The starting design is a 66-residue minibinder that rests three helices against a recombinase domain-containing protein from Actinomadura.

Target sequence: MPRRNAVPYGYRRIDDAQGNYVTQLPVEPQASVVREIISRAAQGQAIAGILRELEARGVPAPRGGPRWSWTVVHDIARNPAYIGRPSGAADPDDLDRVHWTPLVPDQLFFTAQRALAPPPGGSLPGYQAVALLLCALAPCRDLIASHLPSLS

Starting design: SELRRIVMAMYDALRQQYSSPEFREFNPDFDRLKEEIEDAESDDELRYALLFMIEIARALERKRAR

Backbone model:
């Protein structure tokens, strides 16, 4: 059970009198941080650059403290909750409708997705596919070749 | 642990290939990537570290091409 069923960073949970989830609403200054992350990603800025700027300004990370991880910033930039959509639903029509207040417009969010250029075929690539892409971008082909036969 | 060793070896190779002073502005990114590889507690976290490594590699190649 979720426990207080954490809502995404940038939102606060709104419950009914029995403690059941009703909706989630933007909470500042966290919502503005989310808008900044997604806007910068849509401009083509690297996640590492975004996280460095957040840390340089002393913006607290979601769990508190000064350090942001690359993964946390990346996951915020990709989370469809910020356009009011769930990550999954039994009814496909529910994936297309807005369920709670968005933090960014749809167009900005999808521009950010295109700029992040995820590997094809899923949310997390296999390490072999990522290693092959890395070798295409950087000359580490010999190191990868020496490990691939032992892994397959 | 086996995936961690492979990812760390890729990190070492990438960092060595871009070790000249013209790439020193990337040292903080390399340092953070190393920490995320070392701190990873699952194979999924190591796969995220590879995505971060790809981001760094793309930025390095854009600078080299200029």
């Amino acid at each position: 059970m979720p426990r207080r069923n954490a809502v995404p960073y940038g939102y606060r949970r709104i419950d009914d009198a029995q403690g059941n989830y009703v909706t989630q609403l933007p909470v500042e200054p966290q919502a503005s941080v989310v808008r900044e992350i997604i806007s910068r990603a849509a401009q083509g800025q690297a996640i590492a650059g975004i996280l460095r700027e957040l840390e340089a300004r002393g913006v607290p990370a979601p769990r508190g403290g000064p350090r942001w991880s690359w993964t946390v910033v990346h996951d915020i930039a990709r989370n469809p909750a910020y356009i009011g959509r769930p990550s999954g639903a039994a009814d496909p029509d529910d994936l297309d409708r807005v369920h709670w207040t968005p933090l960014v417009p749809d167009q900005l969010f999808f521009t950010a997705q295109r700029a992040l250029a995820p590997p094809p075929g899923g949310s997390l690539p296999g390490y072999q596919a990522v290693a092959l892409l890395l070798c295409a971008l950087a000359p580490c082909r010999d190191l990868i070749a020496s490990h691939l036969p032992s892994l397959s | 642990s086996e995936l961690r060793r492979i990812v760390m070896a890729m990190y070492d190779a990438l960092r060595q290939q871009y070790s000249s002073p013209e790439f020193r502005e990337f040292n903080p990114d390399f340092d953070r990537l190393k920490e995320e590889i070392e701190d990873a507690e699952s194979d999924d976290e190591l796969r995220y570290a590879l995505l971060f490594m790809i981001e760094i590699a793309r930025a390095l190649e854009r600078k080299r091409a200029r």

Binder helix 3 gathers around the target's Trp70 and reaches the backbone of target Ile47 and Ala48. Helix 2 forms salt bridges with target Arg52, Glu55 and Arg67, while helix 1 leans on target Leu134 and Ile144. Every structure and binding outcome here comes from computed models of the complex, with nothing measured. Each step alters the running best, initially the starting design, and mutations always refer to the binder.

Step 1. Binder Asp29 and Glu35 form salt bridges with target Arg52 and Arg67, respectively, and binder Ile54 touches target Val130. Is predicted binding stronger or weaker with D29Q+E35Y+I54W?

Result: Much weaker. The model finds no reliable placement for the binder. Removing two charge pairs could be responsible, as could crowding by tryptophan, but their effects cannot be separated.

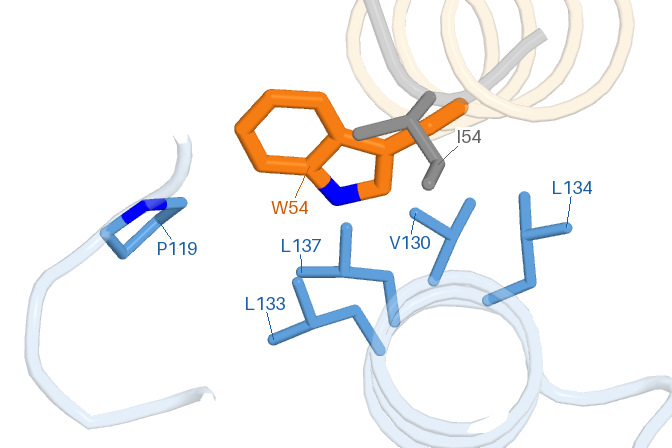
I54W near target Val130, Leu133 and Leu134, with the old side chain gray, the new one orange and target residues blue. Each close-up shows one of several predicted models, with close polar atoms joined by dashes; a bond that most other predictions lack is treated as absent in the text.

Step 2. Binder Glu55 lies against target Ala46, Ile47 and Trp70, hydrogen bonding to Trp70 and the backbone of Ile47 and Ala48. What is the net effect of E55A on modelled binding?

Result: A large loss. No convincing pose remains. A carboxylate suits the exposed backbone NH groups at the start of a helix, so this lone mutation probably removes an anchor.

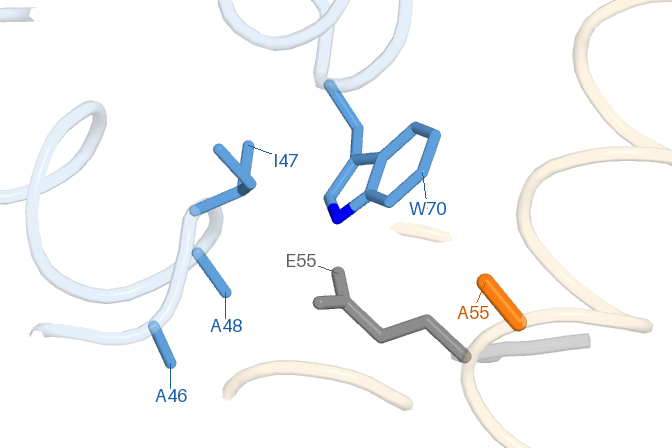
E55A beside target Ala46, Ile47, Ala48 and Trp70.

Step 3. Binder Glu55 holds target Ile47, Ala48 and Trp70, whereas binder Ala57 and Glu61 have no lasting target contact. If E55V+A57L+E61W is introduced, what happens to predicted binding?

Result: It falls sharply. The binder's position becomes uncertain. Valine cannot make glutamate's hydrogen bonds, which may be explanation enough, although the other mutations could contribute.

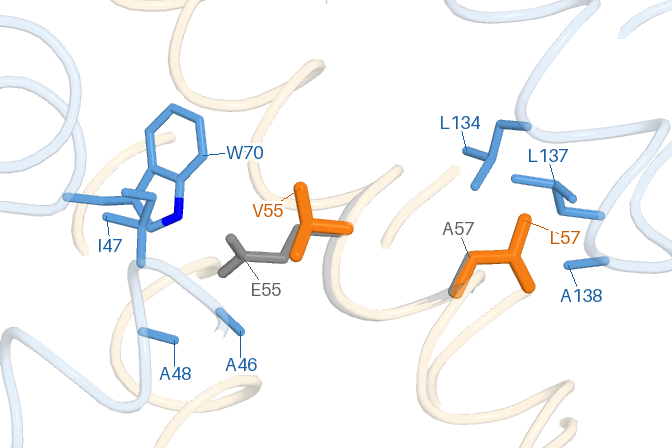
E55V+A57L laid onto the earlier pose, with target Ile47, Trp70, Leu134 and Leu137.

Step 4. Binder Asp44, in helix 3, makes no consistent contact with the target. Should D44S give stronger or weaker computed binding?

Result: Neither; it is about equal. Serine also stays out of the interface, which likely explains the indifference. The mutation is not kept.

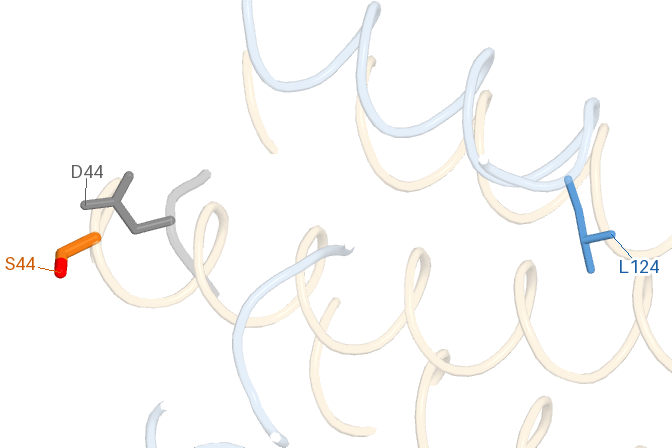
D44S shown with target Leu124.

Step 5. Binder Tyr48, in helix 3, rests on target Thr71 and His74 and hydrogen bonds to target Asp75. What net change in predicted binding comes with Y48T?

Result: A large gain, and this variant becomes the running best. Thr48 touches target Trp70 and Thr71, while binder Phe52 loses contact with target Ala48. The small, branched side chain may let the helix sit more snugly against Trp70, outweighing the lost hydrogen bond.

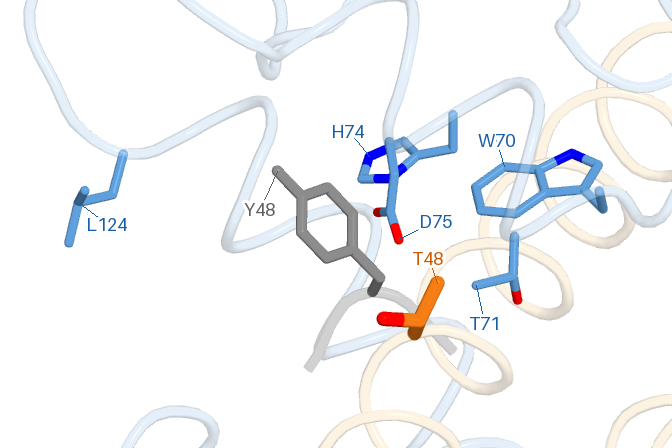
Y48T among target Trp70, Thr71, His74 and Asp75.

Step 6. Binder Leu14 has no regular target partner, Thr48 meets target Trp70 and Thr71, and binder Glu55 bonds to target Ile47, Ala48 and Trp70. How does modelled binding respond to L14Y+T48D+E55I?

Result: It drops steeply. In a shifted pose, Tyr14 reaches target Leu133 and Leu134, Asp48 pairs with target Arg63 and bonds to Ser69 and Thr71, and Ile55 touches target Trp70 and His74. These additions apparently cannot repay the loss of Glu55's hydrogen bonds, binder Asp29's salt bridge and binder Glu36's bonds to target Thr71.

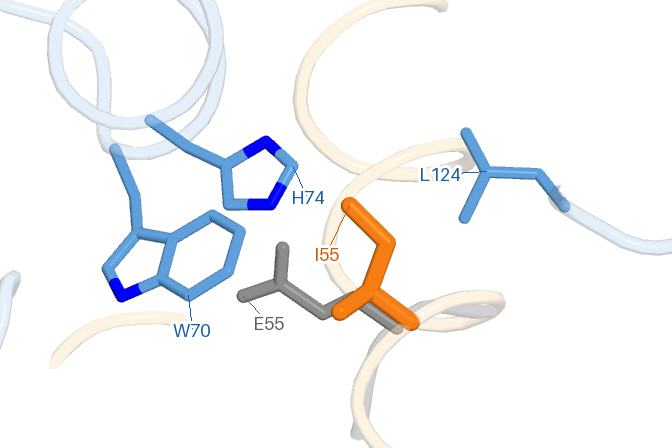
E55I with target Trp70 and His74, the old binder laid onto the new pose.

Step 7. Binder Glu55 links helix 3 to target Ile47, Ala48 and Trp70. Which describes the E55P variant's predicted binding, stronger or weaker?

Result: Far weaker. The model cannot place the binder with confidence. Proline lacks the carboxylate and may also distort the helix.

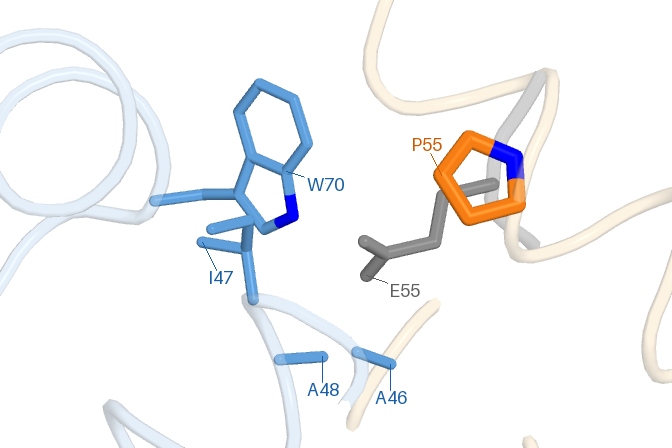
E55P laid onto the earlier pose, beside target Ala46, Ile47, Ala48 and Trp70.

Step 8. Binder Tyr11 and Asp39 lack stable target contacts, while Thr48 sits against target Trp70 and Thr71. What is the overall effect of Y11A+D39N+T48Y on computed binding?

Result: A large loss. Tyr48 keeps only target Thr71, and the binder moves, gaining helix 1 contacts but losing its Glu36 bond to the Thr71 backbone. Undoing step 5 is the likeliest cause, though the other mutations may matter.

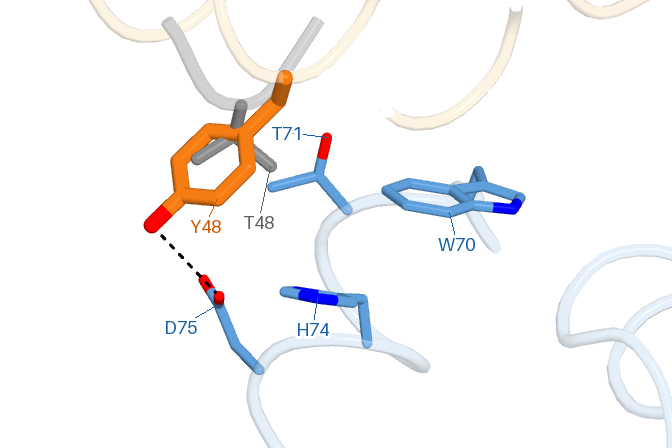
T48Y with target Trp70, Thr71, His74 and Asp75.

Step 9. Binder Glu2 touches and hydrogen bonds to target His147, binder Arg58 rests on target Pro119, and binder Ala59 has no lasting contact. With E2R+R58Q+A59G, what happens to predicted binding?

Result: It increases, and all three mutations join Y48T in the running best. Arg2 and Gly59 make no persistent target contact, and Gln58 only grazes Pro119. The contacts do not explain the gain, and no single mutation can be credited.

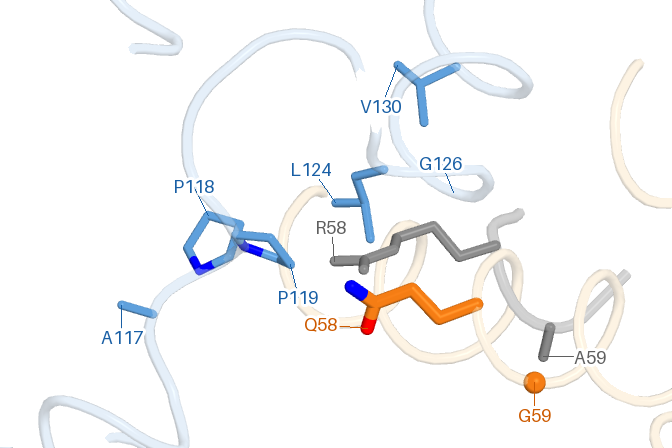
R58Q+A59G with target Pro118, Pro119, Leu124 and Val130.

Step 10. Binder Asp29 pairs with target Arg52, binder Glu55 bonds to target Ile47, Ala48 and Trp70, and binder Glu61 has no regular partner. Is D29G+E55S+E61Q expected to strengthen or weaken binding?

Result: To weaken it greatly. No dependable pose emerges. Serine can hydrogen bond but is uncharged and probably too short to replace glutamate, while glycine removes a salt bridge and may loosen helix 2.

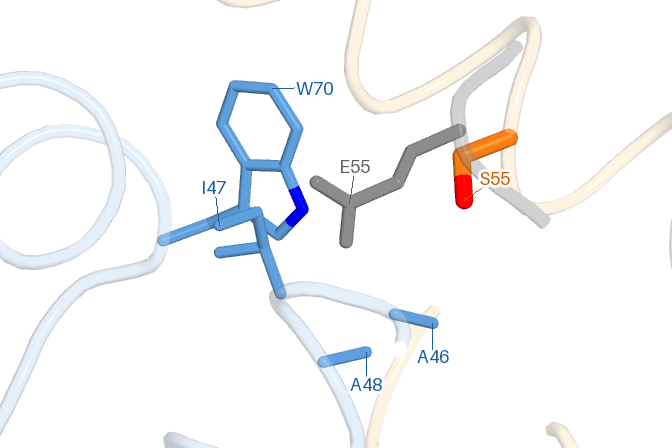
E55S next to target Ala46, Ile47, Ala48 and Trp70.

Step 11. Binder Ile6 touches target His147, binder Phe52 lies on target Trp70, and binder Ala13 has no consistent contact. On balance, what does I6V+A13L+F52M do to modelled binding?

Result: It brings a large loss. Val6 loses His147, Leu13 finds target Leu137, and Met52 still meets Trp70. The pose shifts, and binder Glu36 loses its bond to the target's Thr71 backbone. Flexible methionine may support Trp70 less well than a ring, or the helix 1 changes may tilt the binder.

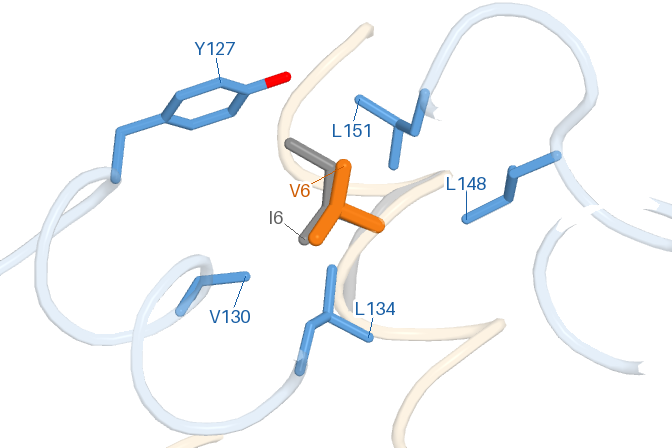
I6V with target Tyr127, Leu148 and Leu151, the old binder laid onto the new pose.

Step 12. Binder Ile6 contacts target His147, binder Thr48 meets target Trp70 and Thr71, and binder Phe52 shares Trp70. Suppose I6N+T48A+F52Y is introduced: what happens to predicted binding?

Result: It decreases. Asn6 has no stable contact, Ala48 retains only Thr71, and Tyr52 stays on Trp70. Reduced packing at positions 6 and 48 is a plausible cause, though neither is isolated.

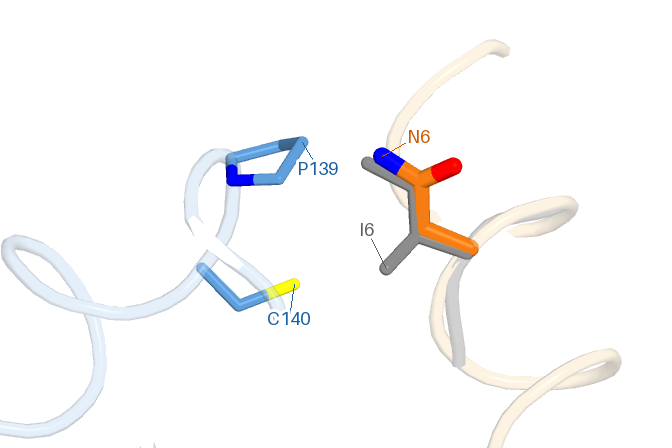
I6N with target Pro139 and Cys140, the old binder laid onto the new pose.

Step 13. Binder Leu51 presses on target Trp70, while binder Leu14 and Arg47 have no regular target partners. Is computed binding stronger or weaker after L14E+R47K+L51Y?

Result: Weaker. The binder shifts, with Tyr51 still on Trp70, Lys47 touching target Leu137 and Glu14 unengaged. Tyrosine may be too bulky here, or a charge at position 14 may disturb the binder's own packing.

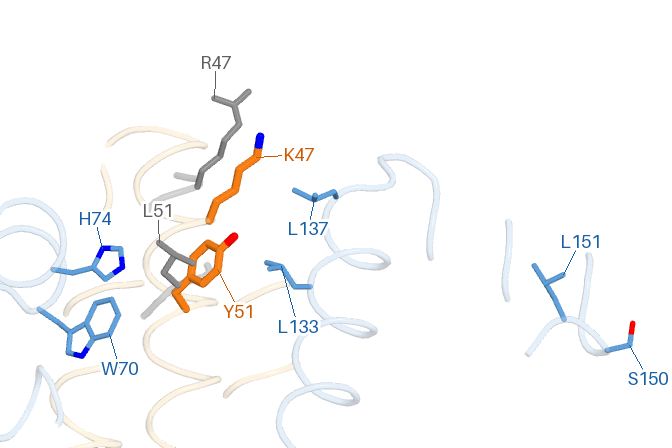
R47K+L51Y with target Trp70, His74, Leu133 and Leu137.

Step 14. Binder Thr48 contacts both Trp70 and Thr71 of the target. What net effect on binding is predicted for T48L?

Result: A loss. Leu48 keeps Thr71 but loses Trp70 as the pose moves. Like tyrosine, leucine is larger than threonine, suggesting that a compact fit matters more here than added hydrophobic surface.

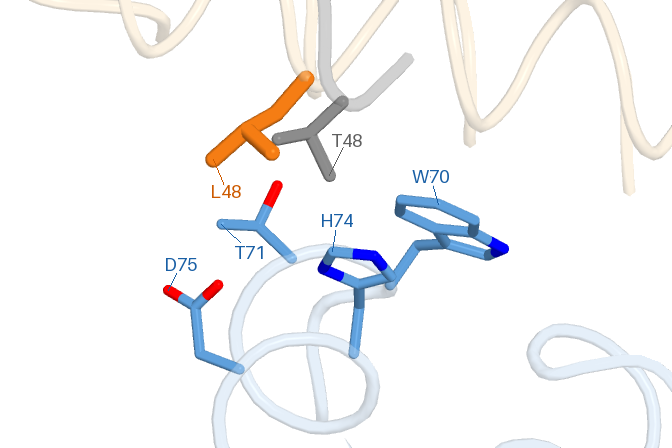
T48L among target Trp70, Thr71, His74 and Asp75.

Step 15. Binder Gln17 has no lasting contact, Thr48 touches target Trp70 and Thr71, and binder Glu55 grips target Ile47, Ala48 and Trp70. What becomes of modelled binding with Q17L+T48L+E55V?

Result: It decreases greatly. The model offers no trustworthy pose. T48L is already unfavorable alone, and losing the glutamate's hydrogen bonds probably compounds the damage.

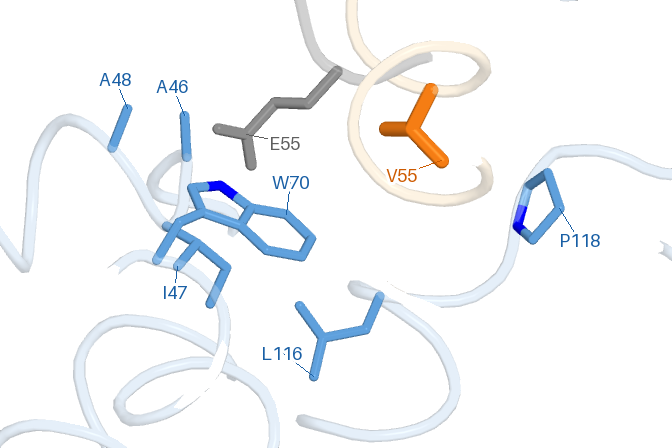
E55V laid onto the earlier pose, near target Ala46, Ile47, Ala48 and Trp70.

Step 16. Binder Arg32, in helix 2, touches target Leu51, forms a salt bridge with the target's own Glu55 and bonds to the backbone of target Trp68. Does R32M make predicted binding stronger or weaker?

Result: Weaker. Met32 preserves the contact with target Leu51 but neither polar interaction, and binder Glu36 slips off target Ser69. Arginine's charged tip thus appears to add something that packing alone cannot.

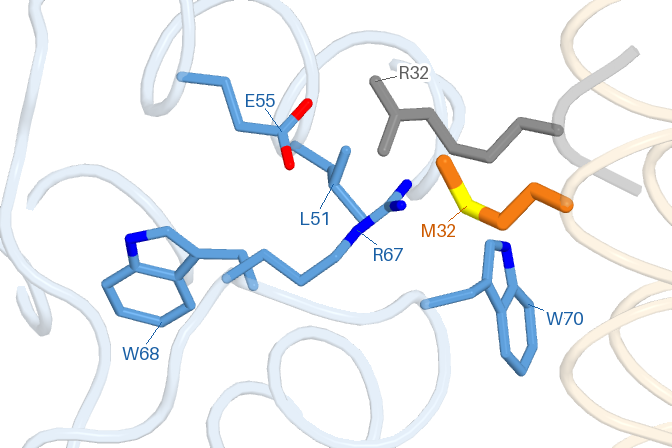
R32M with target Leu51, Glu55, Arg67 and Trp68.

The best design overall is the step 9 variant, carrying E2R+Y48T+R58Q+A59G. Its interface is modelled with confidence, and it is predicted to bind far better than the start.

Final design: SRLRRIVMAMYDALRQQYSSPEFREFNPDFDRLKEEIEDAESDDELRTALLFMIEIAQGLERKRAR

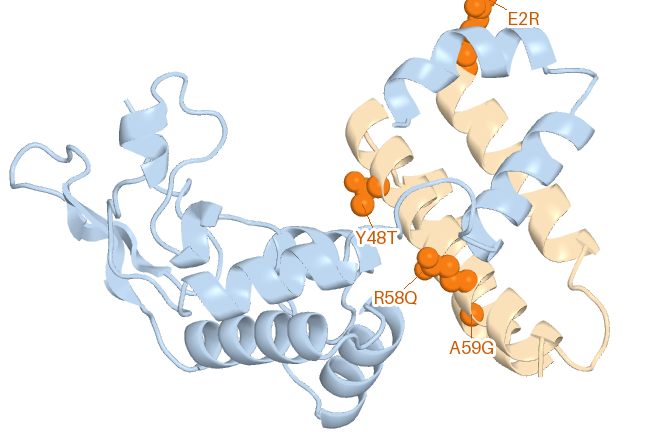
The whole final complex, with the target pale blue, the binder pale orange and side chains that differ from the start as orange spheres.

For this target, the predictions favor glutamate at binder position 55, bonded to target Trp70 and the backbone of Ile47 and Ala48. Every variant replacing it fares far worse. They also favor compact threonine at position 48, where tyrosine and leucine both do less well. Binder Leu51 and Phe52 complete the hydrophobic surround of target Trp70, and binder Ile6, Met10 and Ile54 add nonpolar contacts, although none of these five is tested alone.

On helix 2, the predictions favor arginine at position 32, combining packing with polar bonds. The best model also keeps acidic residues at 29 and 35 facing target Arg52 and Arg67, and binder Glu36 bonded to target Trp70 and Thr71. The changes to avoid are removing the position 55 carboxylate, adding bulk at 48, losing the charge at 32, and trading these polar bonds for extra hydrophobic contacts in a displaced pose.